Side-chain replacements in an antibody Fv against Cas2

The target is the CRISPR-associated endoribonuclease Cas2 from Actinomycetes: MDLLVTYDVETVTPRGQRRLRKVAKTCEAYGHRVQQSVFEVVCRETDKVRLVAALQEVIDPAQDTIRIYRLPAHALDDVEHLGKPRLIEPRGALVI

The starting Fv, numbered sequentially along each chain, is: VH: QVQLQESGPGLVKPSQTLSLTCSFSGFSLTTGYMEVGWIRQPSGKGLEWLAYIESDDDKYYNPSLKSRLTISKDTSKNQVSLKITSVTAADTAVYFCARNERNSYAYWGQGTLVTVSS VL: DIQMTQSTSSLSASVGDRVTITCRASQRILIHLAWYQQKPGKAVKLLIYYASNLESGVPSRFSGSGSGTDYTLTISSLQQEDFATYFCQQGFDDSVTFGQGTKLEIK

Structure prediction before any mutation:
């Protein structure tokens, strides 16, 4: 399945900044970053269940929000890109 | 169902090390974002925060006491420990452990009295 | 360090009164403030988090307000069980600081 994961974490406090880092790290285990707070994830249903559970253990529901959009199959293969071209994929994959 | 309980020596002689244990149930300090901290209260006085430890083992101490404090956890036993070195009569207090979330302490133990006396 | 000041150490009031307890931070803490209740010989109880959010199980006669540096706890109609000591606490930075406490006594 194709997922779009977006989040808005409170970053005014040091604890909020740590939660933001942990949300991002959790998402990186399942997908790749396409914007500062946006991840694309291609996974199985069991992976989605684990991702949601892991994110729920990190966020403060009074201060943070996460939205997970379930997309049609192969939607992430046909994304229209405007503006600055992405010439470098995830850092480790393109270090030459 | 979240519960925390403090245990300590009751009586400690001056200059010795005070060791406290917080045993908890209803949650784990292994994953996610969670904190367990120690707060003390001398008789008839206010609350003084001592330290807290996060799920990922990051530790934070009251700056005025940092040189005397050590916090640690044992996740296999669901315990958090605090040591206070070189105790004096000023360290006589009720000691609480508590779980922090939302930048506040939602769950508290009942407290354990520690007296520093010859 | 962020200092938390409760300028009133003790208040006397009657059942049914509206009571306001104040807390001032030495710098802006942007709603990262909690209120606690403590009765003699009892565990500390969280009442309010993030300045105005009522903790689950806390009676609706308790409310919190404020922003920046100045915060208040209000009890709209005081009950017999509300006679206790009240503490504010900041959670803005990596340290934790409590106010000195305000003891609420029966008049």

All structures and binding outcomes here are computed, and none is measured.

The first design replaces N with Q at VH position 100 in CDR-H3, where the asparagine only grazes target R15. My reading of the prediction is that this weakens binding greatly. The complex has no reliable pose, and so slight a contact hardly explains the loss; perhaps the longer side chain disturbs the loop. The starting Fv remains the template, the best design so far.

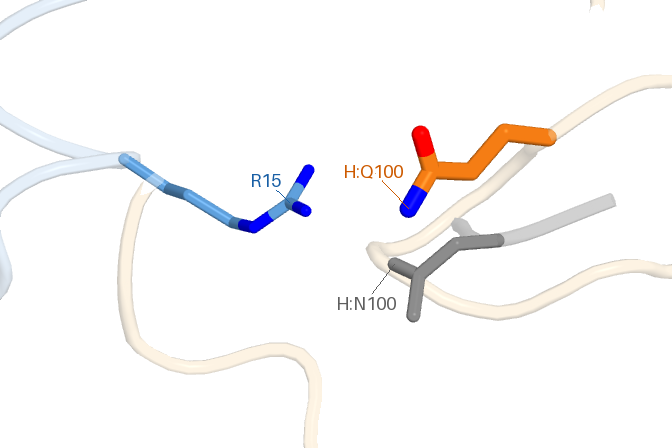
N to Q at VH position 100 near target R15, with the old side chain gray, the new one orange and target residues blue. Each close-up shows one of several predicted models, with close polar atoms joined by dashes; the text follows the consensus of the predictions, so the two can differ.

Next is N to S at VL position 53 in CDR-L2, where the asparagine brushes target A62. Once serine is in place, the Fv is predicted to bind more loosely. Its placement is uncertain, so I have no contacts to explain why. N53 stays.

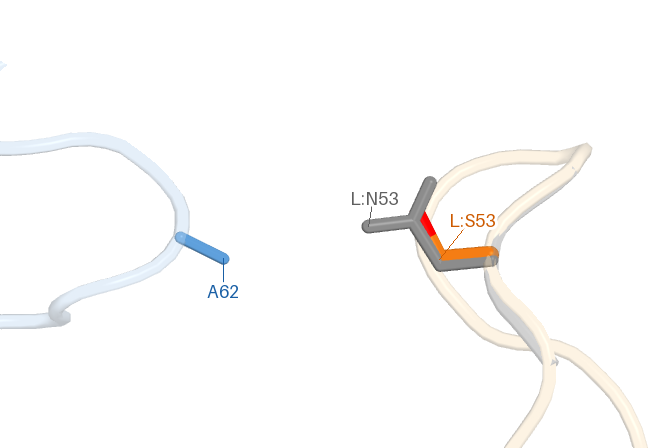
N to S at VL position 53, overlaid on the template's pose near target A62.

In CDR-H3, VH R102 rests against target D60. Looking at R to H at position 102, the predicted verdict is favorable, and this design becomes the template. Histidine keeps the packing and adds a hydrogen bond to D60, although the backbone of VL G91 loses its bond to target R15. A compact ring probably presents a donor to the carboxylate more steadily than a long, flexible arginine does.

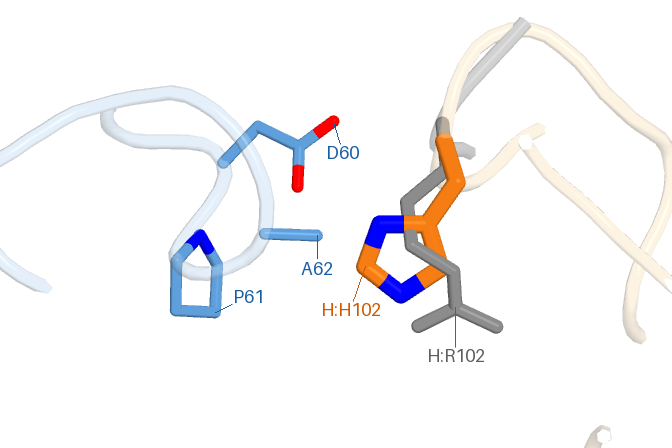
R to H at VH position 102, with target D60, P61 and A62.

VH Y60 in CDR-H2 lies against target R18 and hydrogen-bonds to it. With Y to F at position 60, computed affinity holds about level, and the template keeps its tyrosine. Phenylalanine gives up the hydrogen bond but preserves the packing, which suggests that the hydroxyl contributes little.

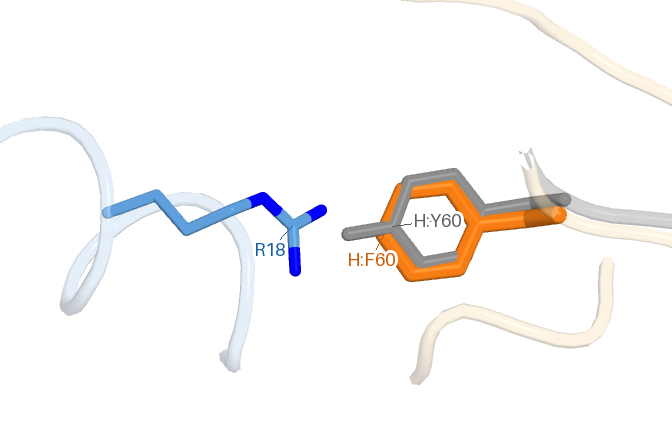
Y to F at VH position 60, beside target R18.

The same tyrosine, with its ring and hydroxyl on target R18, now undergoes Y to L at VH position 60. Going by the prediction, my guess is that this weakens binding severely, and it is set aside. No dependable pose emerges. Since phenylalanine is tolerated, hydrophobicity alone seems insufficient: a flat ring can lie along an arginine in a way that branched leucine cannot.

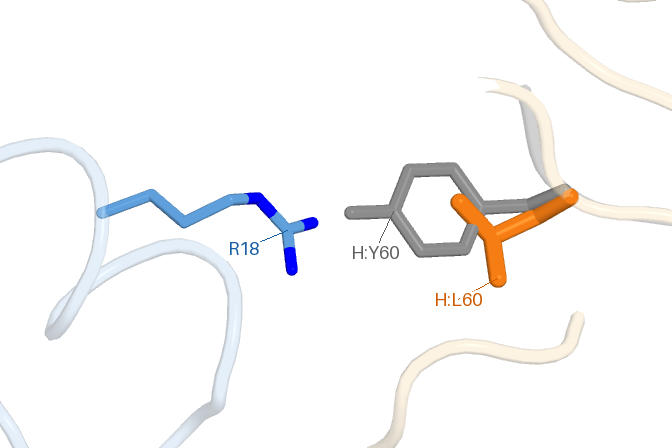
Y to L at VH position 60, overlaid on the template's pose beside target R18.

The next design pairs G to D at VH position 32 in CDR-H1 with Y to F at VL position 50 in CDR-L2. The glycine backbone hydrogen-bonds to target K22, while the tyrosine bonds to target D60 and packs against D60, A62 and Q63. Once both are made, the Fv is expected to bind far more loosely, and neither is kept. There is no trustworthy pose, and either replacement or both could be responsible.

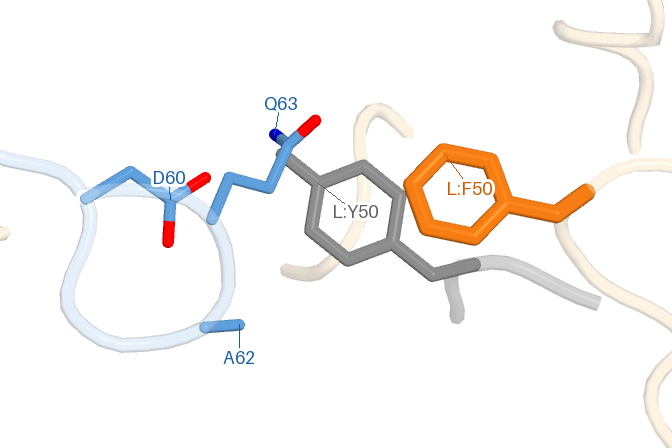
Y to F at VL position 50, with target D60, A62 and Q63.

Y to D at VH position 60 puts an acid where the tyrosine packs against and bonds to target R18. Here the computed verdict is unfavorable, and the template stands. The aspartate does form a salt bridge with R18. VH Y52 also gains a bond to R18, and VH D58 leans on R18 and pairs with target R21. However, target R15 loses its packing with VH Y33 and its bond to VH Y52, and VH E54 stops packing against R18. The new charge pairs apparently cannot repay the loss of the ring and those neighboring contacts.

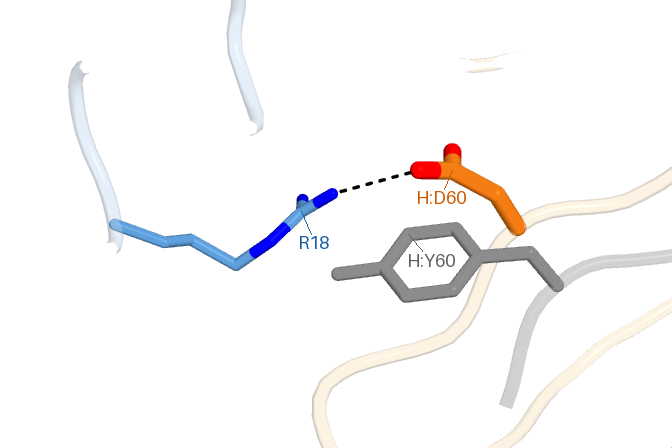
Y to D at VH position 60, beside target R18.

VH E35 in CDR-H1 sits against target R15 and forms a salt bridge with it. As a result of E to G at position 35, predicted affinity decreases sharply, so the glutamate stays. The variant cannot be placed with confidence. Most likely R15 needs a countercharge when it lies against the Fv, and glycine offers none.

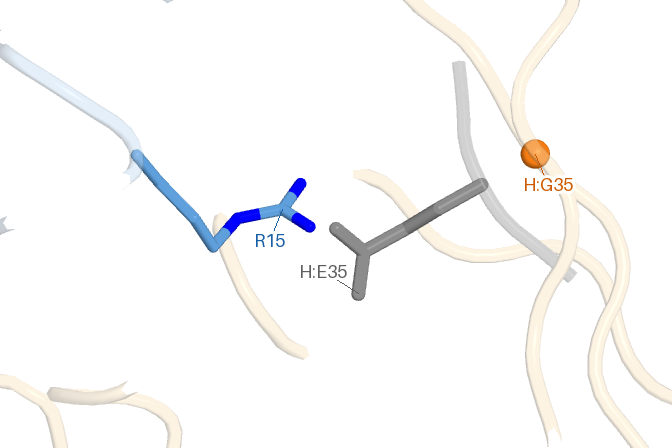
E to G at VH position 35, beside target R15.

Then comes G to H at VH position 32, where the glycine's hydrogen bond to target K22 runs through the backbone. I take the prediction to mean that this weakens binding greatly, and the template is unchanged. Without a credible pose I can only suggest that a side chain crowds this part of the loop or alters its shape.

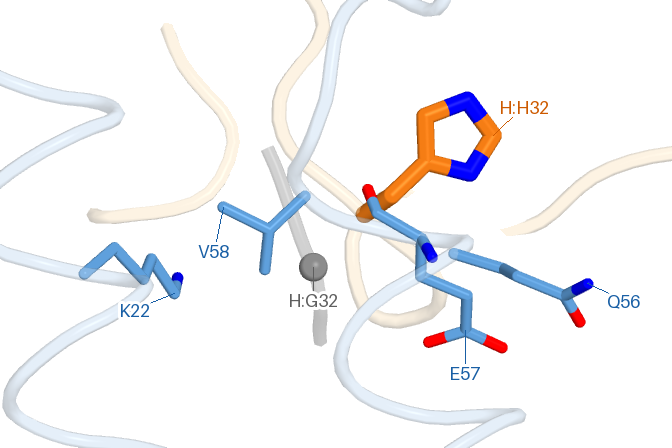
G to H at VH position 32, overlaid on the template's pose with target K22, Q56, E57 and V58.

G to S at VH position 32 places a much smaller side chain at the same backbone contact with target K22. With serine there, the modelled Fv binds far more loosely, again with no settled pose, and G32 is retained. Small and large residues both fare badly, so the loop may need a conformation that only glycine adopts easily. The aspartate in the earlier pair may have met the same problem.

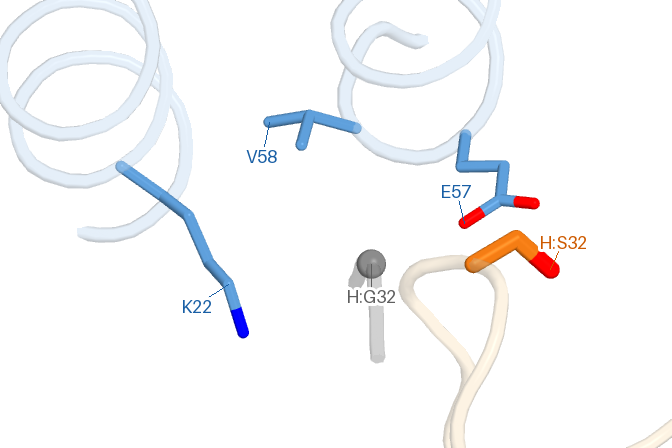
G to S at VH position 32, overlaid on the template's pose with target K22, E57 and V58.

VH H102 touches target D60 and hydrogen-bonds to it. Looking at H to Y at position 102, the predicted verdict is strongly unfavorable, and histidine stays. No reliable complex is available to inspect. Tyrosine, like arginine, carries its donor farther from the backbone, so histidine's shorter reach may be what suits D60.

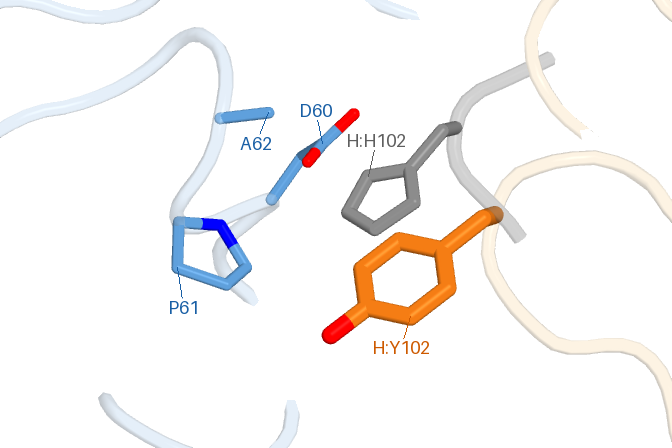
H to Y at VH position 102, with target D60, P61 and A62.

In CDR-L1, VL H32 rests on target T13. As a result of H to F at position 32, computed affinity increases, and this design becomes the template. Phenylalanine spreads across target E10, V12 and T13, and VH N103 gains a hydrogen bond to T13. The larger, less polar ring seems a better match for the valine and the carbon atoms around it in this target loop.

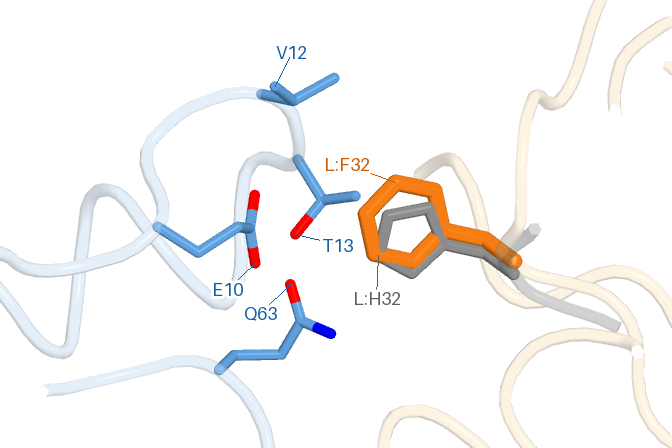
H to F at VL position 32, with target E10, V12, T13 and Q63.

Another design combines M to Q at VH position 34 in CDR-H1 with Y to F at VH position 60. The methionine has no consistent target contact, and the tyrosine packs against and bonds to target R18. My reading is that the pair strengthens predicted binding, and both enter the template. Q34 just reaches target E57 and F60 stays against R18, while packing is lost between VH Y33 and target K22 and between VH E35 and target R15. These contacts do not explain the gain. F60 alone is neutral on an earlier template, which hints at a role for Q34, but the glutamine is not tested separately.

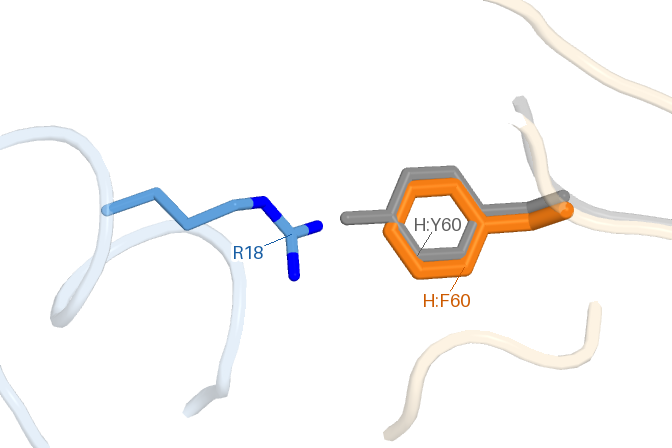
Y to F at VH position 60, with target R18.

I to N at VL position 31 in CDR-L1 comes together with V to Q at VL position 96 in CDR-L3. The isoleucine skims target Q63, and the valine skims target R15. Once both are in place, the Fv is predicted to bind far more loosely, and neither is carried forward. N31 has no lasting target contact. Q96 bonds to and packs against R15, and VH E35 regains its packing there, but VH Y33 loses its own, and VH T31 loses its bond to target E57. Glutamine may disturb the arrangement around R15, or isoleucine may support its loop; the pair cannot separate these possibilities.

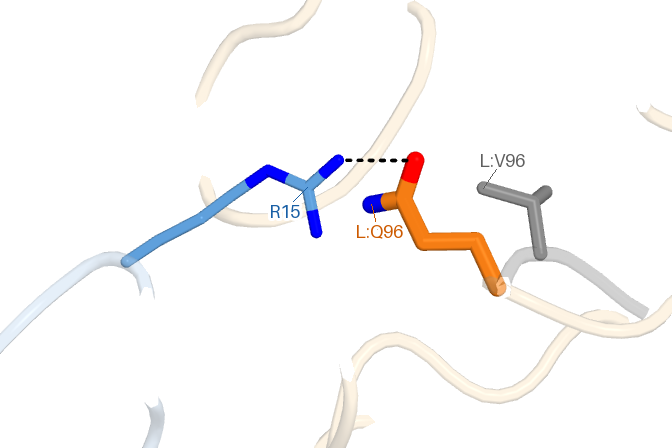
V to Q at VL position 96, beside target R15.

VL Y50 hydrogen-bonds to target D60 and lies across D60, A62 and Q63. For Y to E at position 50, the computed verdict is strongly unfavorable, and the tyrosine stays. The pose is unresolved, but glutamate presumably sacrifices the ring's packing while bringing a negative charge close to D60.

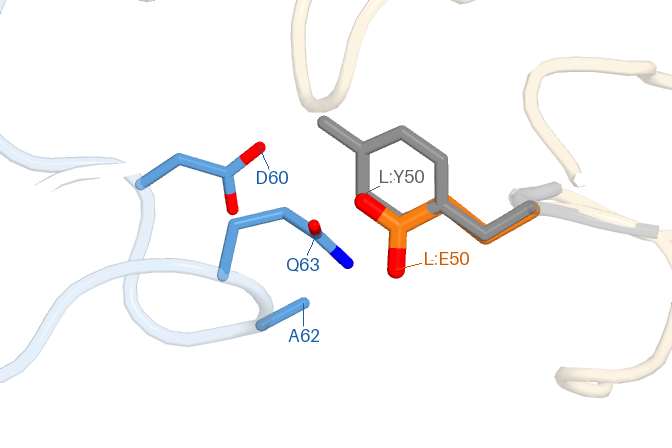
Y to E at VL position 50, overlaid on the template's pose with target D60, A62 and Q63.

The best design overall carries VH Q34, F60 and H102 together with VL F32. It is predicted to bind far better than the starting Fv, with moderate confidence in the modelled interface. Its sequence is: VH: QVQLQESGPGLVKPSQTLSLTCSFSGFSLTTGYQEVGWIRQPSGKGLEWLAYIESDDDKFYNPSLKSRLTISKDTSKNQVSLKITSVTAADTAVYFCARNEHNSYAYWGQGTLVTVSS VL: DIQMTQSTSSLSASVGDRVTITCRASQRILIFLAWYQQKPGKAVKLLIYYASNLESGVPSRFSGSGSGTDYTLTISSLQQEDFATYFCQQGFDDSVTFGQGTKLEIK

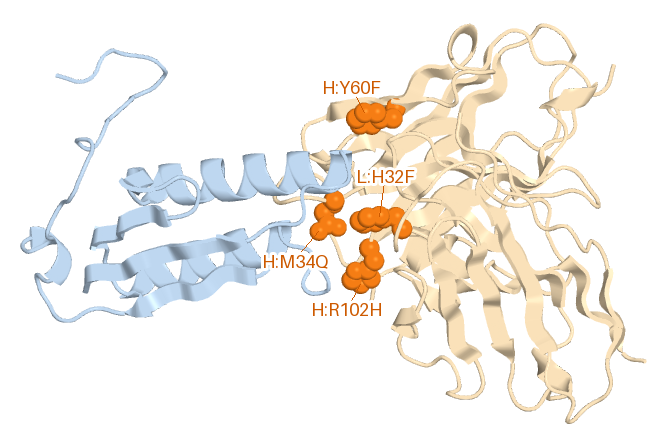
The final complex, with the target pale blue, the Fv pale orange and side chains that differ from the start as orange spheres.

The predictions favor a binder that meets the target's basic helix with acids and aromatic rings. VH E35 pairs with target R15, VH E54 and VL D94 with R18, and VH D56 with K22, while VH Y33 and Y52 lie against the arginines. VH position 60 does best with a ring, with or without a hydroxyl. Around target D60, the preference is for hydrogen-bonding rings of suitable reach, namely histidine at VH position 102 and tyrosine at VL position 50. The target loop bearing V12 and T13 favors phenylalanine at VL position 32. In CDR-H1, where VH T31 and Y33 bond to target E57, position 32 does best as glycine, and Q34 is favored in company with F60.

The predictions argue against removing the acid at VH position 35, adding a side chain at VH position 32, putting leucine or aspartate at VH position 60, enlarging VH H102, or facing target D60 with another acid. They also favor keeping VH N100 and VL N53, however light their contacts, and weighing any new hydrogen bond or salt bridge against the contacts lost around it.